The target is a putative 3-methyladenine DNA glycosylase from Bacillota.

Target sequence: MNKLNYDFFNRDILIVAEELIGKNLVYKNNKYIVSELEIYRGEEDTACHASRGITKRTEVLYDKAGTIYVYLCYGIHNMLNIVTGKEGQPQAILIRGLDNIYGPGKITKQLGIDRSLNKKTVFNSDLYFEENTRKFLFHRNKRIGINYADEIDKNRLWNFKIEEKELNYG

Starting nanobody, numbered sequentially along the chain: EVQLVESGGGVVQPGGSLRLSCVASRIDISDDVMAWYRQTPGNQRDWLATIWRKGYTRYADSVKGRFTVSRDNAKNTVYLQMNSLRPEDTALYYCRDDDRDYWGQGTLVTVSS

The predicted pose of the binder on its target:
Amino acid sequence: MNKLNYDFFNRDILIVAEELIGKNLVYKNNKYIVSELEIYRGEEDTACHASRGITKRTEVLYDKAGTIYVYLCYGIHNMLNIVTGKEGQPQAILIRGLDNIYGPGKITKQLGIDRSLNKKTVFNSDLYFEENTRKFLFHRNKRIGINYADEIDKNRLWNFKIEEKELNYG
Amino acid sequence: EVQLVESGGGVVQPGGSLRLSCVASRIDISDDVMAWYRQTPGNQRDWLATIWRKGYTRYADSVKGRFTVSRDNAKNTVYLQMNSLRPEDTALYYCRDDDRDYWGQGTLVTVSS
């Protein structure tokens, strides 16, 4: 029973993030270690899309845990997010790094992930997560690329990144 | 050094009430997202409640309607009011600063007849 299920994602986003870092992302039978992620915590988080109110773009954040949210940034970068927590409570994890590949648009371009996955789930699509027997040291940092957010939100340590030496295995 | 210190735990009968306190020292928590968790032996920590600086709150289904999280920023303190306690609420209760990842040492709540 390696595949992460609904109950894994239907928890408080901070717990999900701490456990999801270092798990395997599987897409079309290829596996990658989730090496960097960020959390976006709903309507009170000015870095989260939900803070600007519900729109056709952002309504997906209110769906059930495990829902995939992909949006275009700057018209060219696909940004992969996984909805967590109770349906109706908007919060999502942004995937920022896989293995030693970093940059949310770079990883989606390399894997061929686009908006065709938007509103699917990690339970009914080619994209899902699995347990990993390896455990990794990671650090918490400020989130990246959120200069538009309030200073308080910019300073929260809601970026999670595996130490680079852990991935080199050397 | 930064500390979060929980207090207010104890032994109570089913249906009873307790008020937990979490006092922060050497850190100002007034802008931080604060949360309560609990843990029983051999199990994962369970999230219970979250409170934002302006008072916005969220609760786990298992405690919604029975527990109330609040804060007093002037006292650098977060509270958990626990009503209608049940035996399954028996656990070690932790306060956490979600922004900076500080944990308290926990306060034990035992609900037994």

All structures and outcomes described here come from computation, and none reflects a measured affinity.

Trial 1 applies D99M/D101N to CDR3 of the starting design, and computed binding goes down sharply. Binder D99 forms a salt bridge with target R156 and a main-chain hydrogen bond with L157, while binder D101 pairs with target R140, close to the acidic E18. The variant cannot be placed reliably, so its contacts are unknown. Removing both negative charges probably costs the arginine pairings, though the two edits cannot be judged separately.

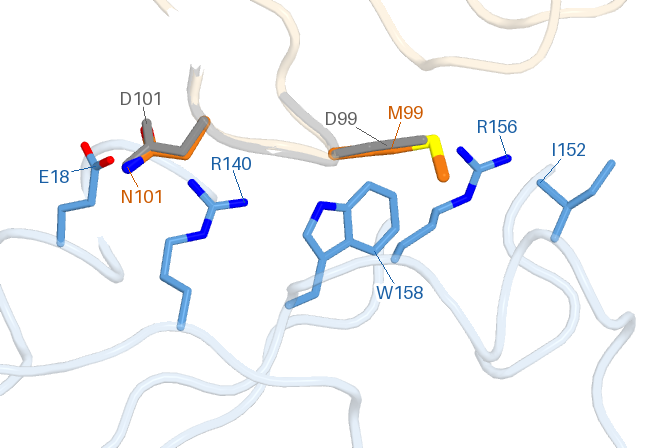
D99M/D101N overlaid on the earlier pose near target E18, R140 and R156, with old side chains gray, new ones orange and target residues blue. In every panel, a dashed line is a polar contact in that particular model; some don't hold up in repeat predictions, and the text doesn't count them.

Trial 2 makes D99E alone. Predicted affinity falls steeply, and the binding mode becomes uncertain. Glutamate keeps the charge that complements target R156 but carries it one methylene farther out, which suggests that this position depends on reach as well as charge.

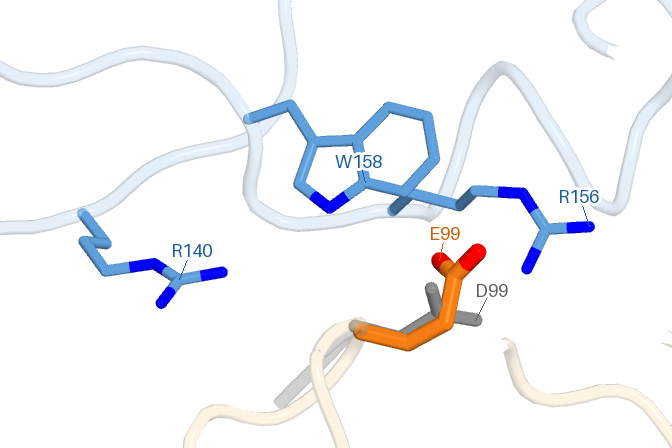
D99E overlaid on the earlier pose, with target R140, R156 and W158.

In trial 3, the neighboring CDR3 edit D98E leaves predicted binding much weaker. Binder D98 rests against target L14, forms a salt bridge with R41 and makes backbone hydrogen bonds involving R140 and W158. No dependable arrangement emerges for the glutamate variant. A longer side chain may not fit where the loop lies so close to the target.

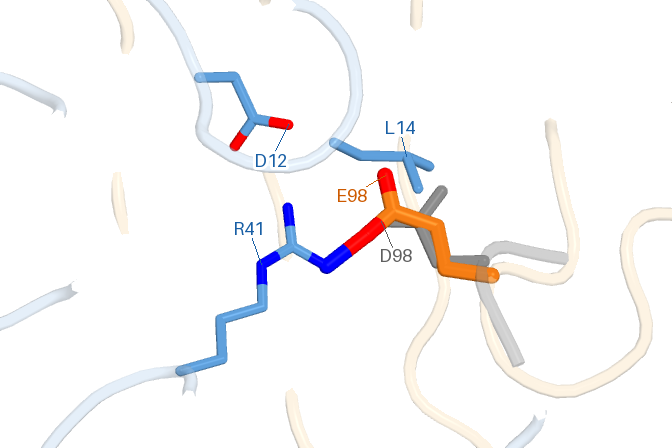
D98E with target D12, L14 and R41.

Trial 4 combines W52S/D98T and comes out far behind in the prediction. Binder W52, in CDR2, spreads its indole ring across target R41, E44, D45 and W158, a surface that serine is too small to cover. Threonine at 98 also gives up the charge facing target R41. The complex is too uncertain to show which change matters.

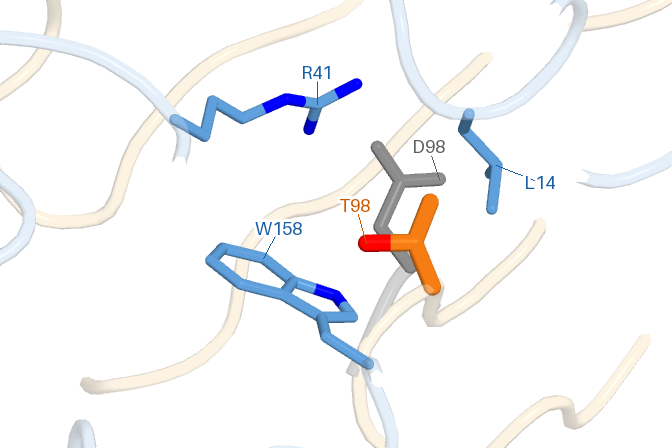
D98T with target L14, R41 and W158.

With V33A/R58K in trial 5, the modelled interface deteriorates severely. Binder V33 in CDR1 touches target W158, and binder R58 in CDR2 lies against target Q89. Alanine offers less nonpolar surface, while lysine keeps the charge but lacks the flat guanidinium group. Either difference could contribute, and the variant has no trustworthy placement to distinguish them.

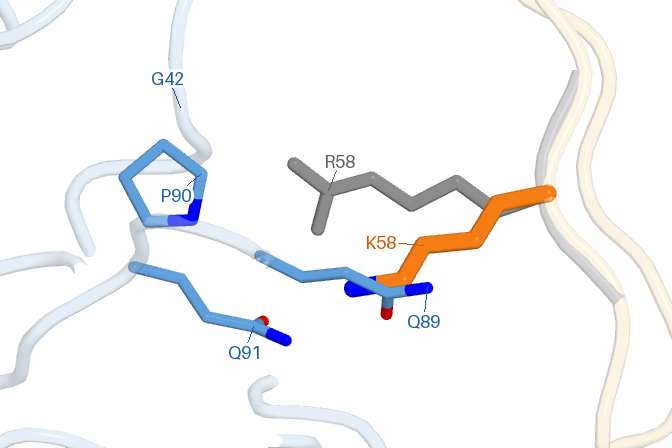
R58K overlaid on the earlier pose, with target Q89, P90 and Q91.

Trial 6 introduces W52S/D99R. Computed binding drops a long way, leaving the nanobody's position unresolved. Besides removing the large CDR2 ring, the pair puts a positive charge where binder D99 meets target R156, plausibly turning attraction into repulsion.

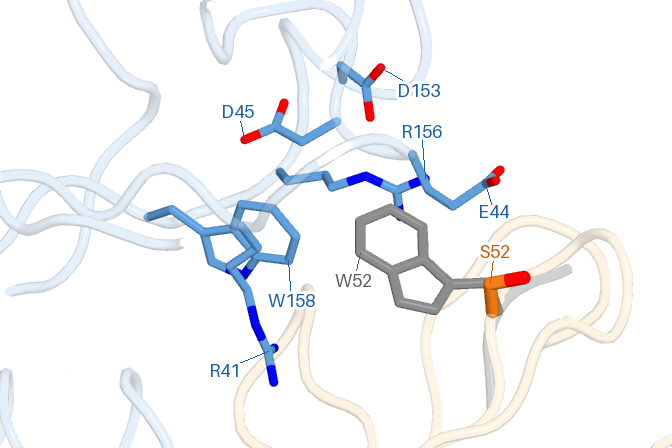
W52S overlaid on the earlier pose, with target R41, E44, D45 and W158.

Trial 7 pairs D32R with D98T, and the modelled interface improves greatly. Binder position 32, in CDR1, only grazes target R156 before and after. Binder T98 keeps the contact with target L14 and the backbone hydrogen bonds involving R140 and W158, while a hydrogen bond replaces the salt bridge to R41. Elsewhere, framework Y37 gains a hydrogen bond to target D12, binder R100 meets target L157, and binder R58 loses touch with target Q89.

Threonine may suit this mixed site by offering a methyl group for the leucine and a hydroxyl for the arginine, but neither edit is tested alone. Its tolerance here does suggest that W52S was the main liability in trial 4. D32R/D98T is carried forward as the running best.

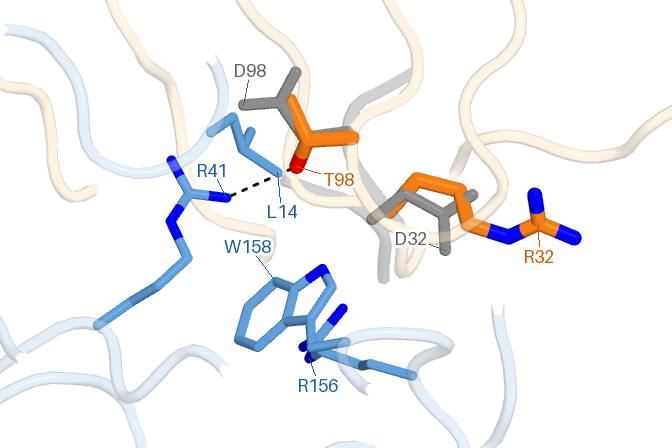
D32R/D98T with target L14, R41, R156 and W158.

Trial 8 adds R53L/D99S to the running best, and predicted affinity falls heavily. Binder R53 in CDR2 contacts target I152 but sits near the similarly charged R156. Leucine could in principle keep that contact without the repulsion, whereas serine at 99 cannot keep the salt bridge to target R156. With no reliable model of the complex, any benefit of the leucine remains unknown.

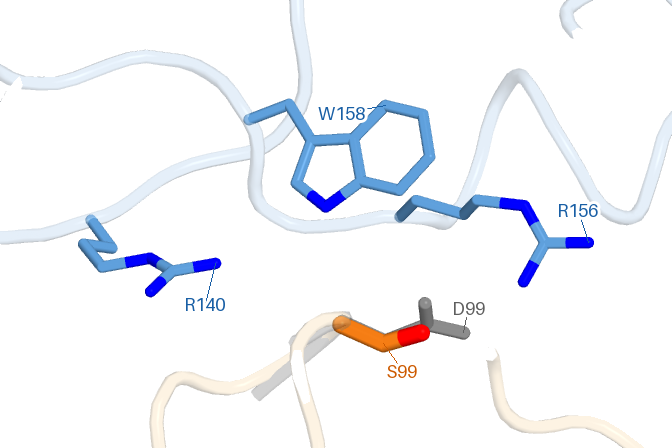
D99S overlaid on the earlier pose, with target R140, R156 and W158.

In trial 9, the CDR2 edit Y56F makes predicted binding stronger. Both rings lie against target E44, and binder R58 regains its contact with target Q89. The tyrosine hydroxyl has no apparent hydrogen-bond partner on the target, so removing it may spare the cost of partly burying a polar group. The running best now carries D32R/Y56F/D98T.

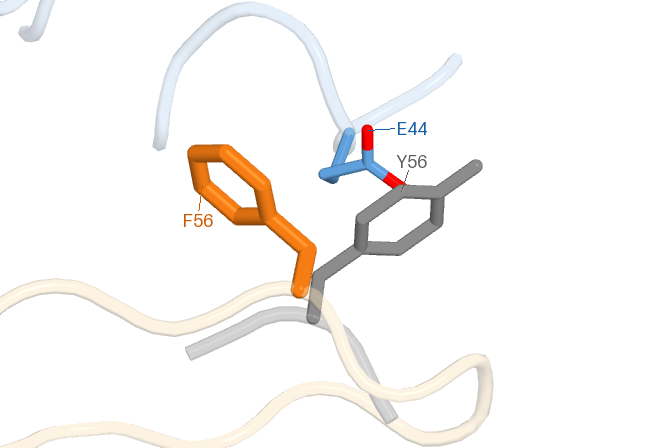
Y56F with target E44.

Trial 10 tests R58I, which comes out well behind in the prediction. The isoleucine contacts target R11 and D12 instead of Q89, and the interface rearranges. Binder V33 reaches target R41, binder T50 touches target D12, and binder W52 forms a hydrogen bond to that same aspartate. Meanwhile, W52 leaves target D45 and W158, and binder R53 leaves target I152. The new contacts apparently fail to compensate for those lost.

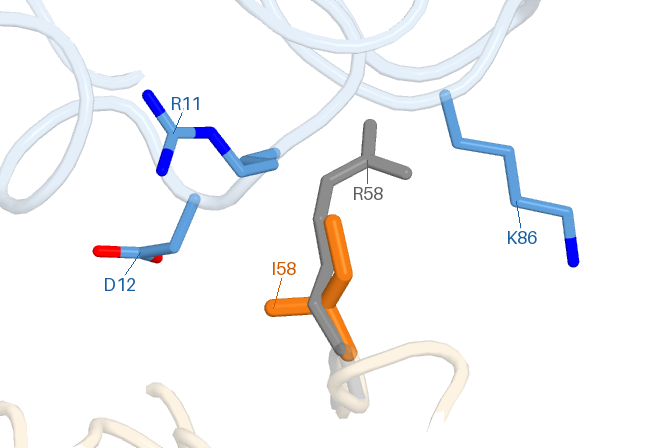
R58I with target R11, D12 and K86, the old binder overlaid on the new pose.

Trial 11 makes W52T alone, and computed binding goes down markedly, with no well-defined complex. A small, branched side chain is unlikely to span target R41, E44, D45 and W158 as the indole does. This single edit supports the inference that the earlier W52S variants suffered from losing the ring.

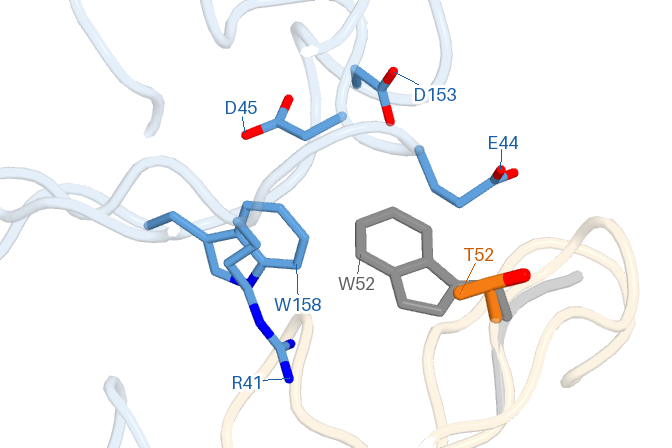
W52T overlaid on the earlier pose, with target R41, E44, D45 and W158.

For R32H/R53I in trial 12, predicted binding is far weaker. Binder R32 has only marginal contact with target R156, and binder R53 leans on target I152. Isoleucine might seem a suitable partner for I152, yet the variant's placement is unreliable. The known contacts do not explain the size of the loss or assign it to either edit.

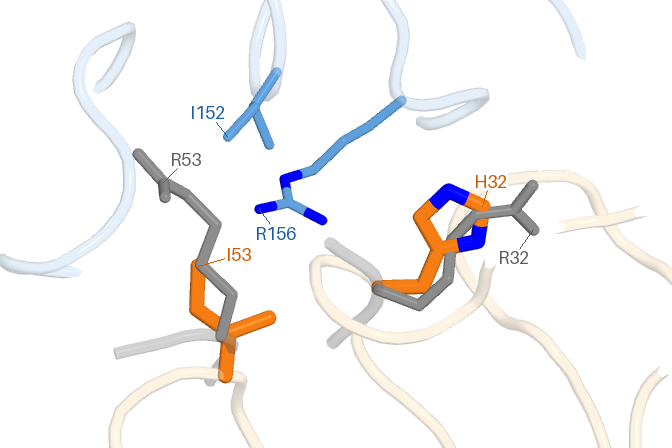
R32H/R53I with target I152 and R156.

Trial 13 brings together R58Q/D99L, and the modelled interface deteriorates badly. Glutamine shortens the binder side chain that reaches target Q89. Leucine resembles aspartate in shape but has no charge to offer target R156. The variant yields no credible binding mode, and both changes may contribute.

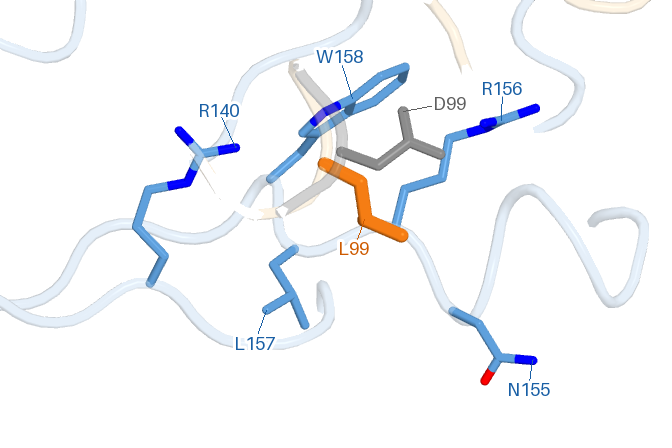
D99L overlaid on the earlier pose, with target R140, R156, L157 and W158.

In trial 14, D31S/R100Q lowers predicted affinity substantially. Serine at CDR1 position 31 retains the contact with target I152 and the backbone hydrogen bond involving R156. Glutamine at CDR3 position 100 still touches target L157 and adds a hydrogen bond to the backbone of N155. These contacts do not account for the decline. Both edits remove a charge, so longer-range electrostatics may be involved.

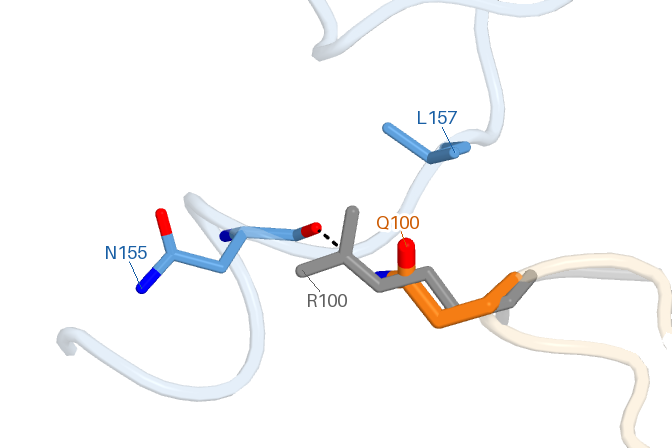
R100Q with target N155 and L157.

Trial 15 applies F56N/T98Y. Computed binding goes down steeply, and the nanobody finds no convincing placement. Asparagine removes the binder ring lying against target E44, while tyrosine puts a bulky ring where binder T98 fits among target L14, R41 and W158. Crowding at 98 would agree with the D98E result, although it is not isolated here.

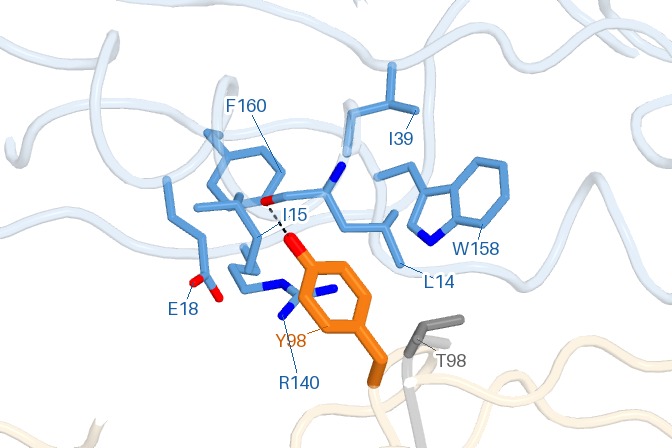
T98Y with target L14, I15, E18, R140 and W158.

The single edit D99Q in trial 16 comes out far behind in the prediction, again without a settled binding mode. Glutamine can form hydrogen bonds, but it is longer than aspartate and cannot make the salt bridge to target R156. Together with D99E, this points to a need for a short acidic side chain.

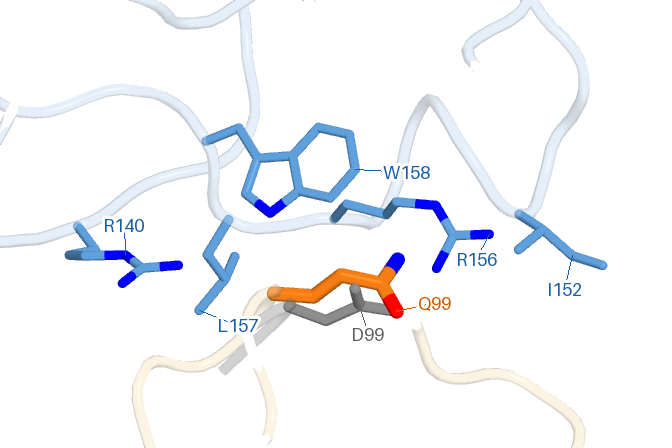
D99Q overlaid on the earlier pose, with target R140, R156, L157 and W158.

Trial 17 changes CDR3 with T98A/R100E, and predicted binding is much weaker. Alanine lacks the hydroxyl that binder T98 offers target R41 and presents less surface to L14. Glutamate reverses the charge of the binder residue beside target L157, in an already acidic loop. The model is too uncertain to separate these effects.

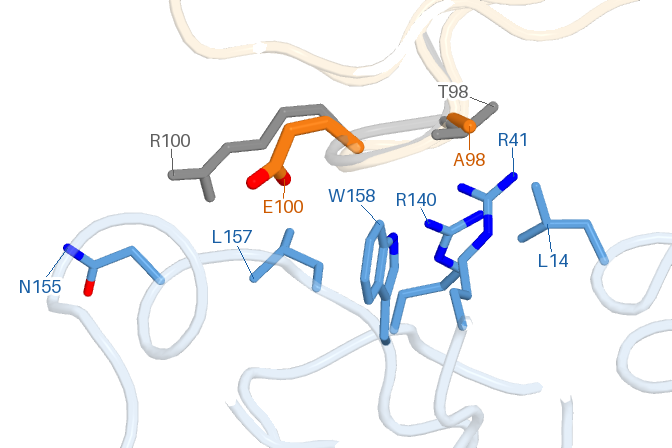
T98A/R100E overlaid on the earlier pose, with target L14, R41, N155 and L157.

With R58L in trial 18, predicted affinity falls sharply and the complex is poorly defined. As with isoleucine, a shorter nonpolar side chain appears unable to stand in for the binder arginine at target Q89. That contact is absent in the trial 7 design, however, so it may not be the whole explanation.

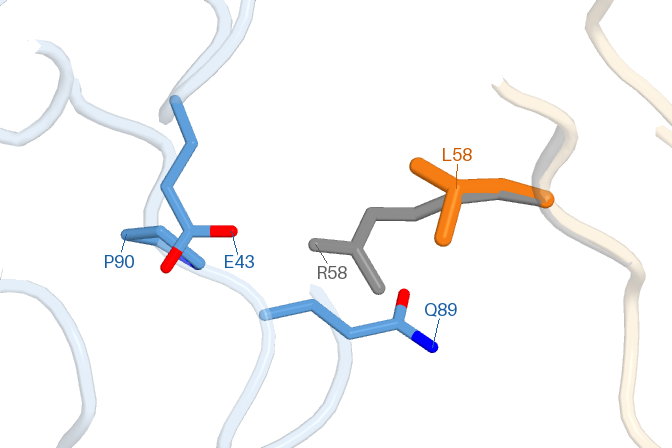
R58L overlaid on the earlier pose, with target E43, Q89 and P90.

The best design overall is that of trial 9, carrying D32R/Y56F/D98T. Its interface is modelled with confidence, and its predicted binding is much stronger than that of the starting nanobody.

Final sequence: EVQLVESGGGVVQPGGSLRLSCVASRIDISDRVMAWYRQTPGNQRDWLATIWRKGFTRYADSVKGRFTVSRDNAKNTVYLQMNSLRPEDTALYYCRDTDRDYWGQGTLVTVSS

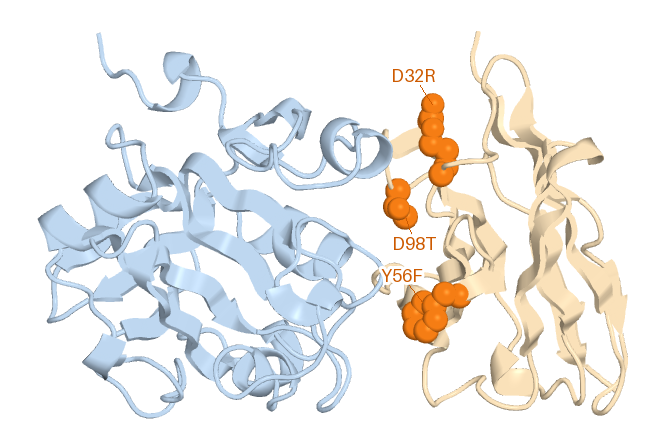
The whole final complex, with the target pale blue, the binder pale orange and the side chains that differ from the start as orange spheres.

For this target, the predictions favor a CDR3 with short side chains at binder positions 98 and 99. Position 98 does best as threonine, between target L14 and R41, a choice that arrives together with binder R32. Position 99 favors aspartate, paired with target R156 while its backbone bonds to L157. Around them, binder R96 and D101 form salt bridges with target E18 and R140 respectively, and binder R100 contacts target L157.

In CDR2, the predictions favor tryptophan at 52 across target R41, E44, D45 and W158, phenylalanine at 56 against target E44, and arginine at 58 near target Q89. Binder D31 and R53 at target I152, and binder V33 at target W158, are retained, though they are only edited in pairs. Framework Y37, W47 and D61 add contacts with target D12, I15 and K86, and their importance is untested.

The changes to avoid, by these predictions, are lengthening or neutralizing binder D99, putting a long or bulky residue at 98, shrinking W52, and replacing R58 with an aliphatic side chain.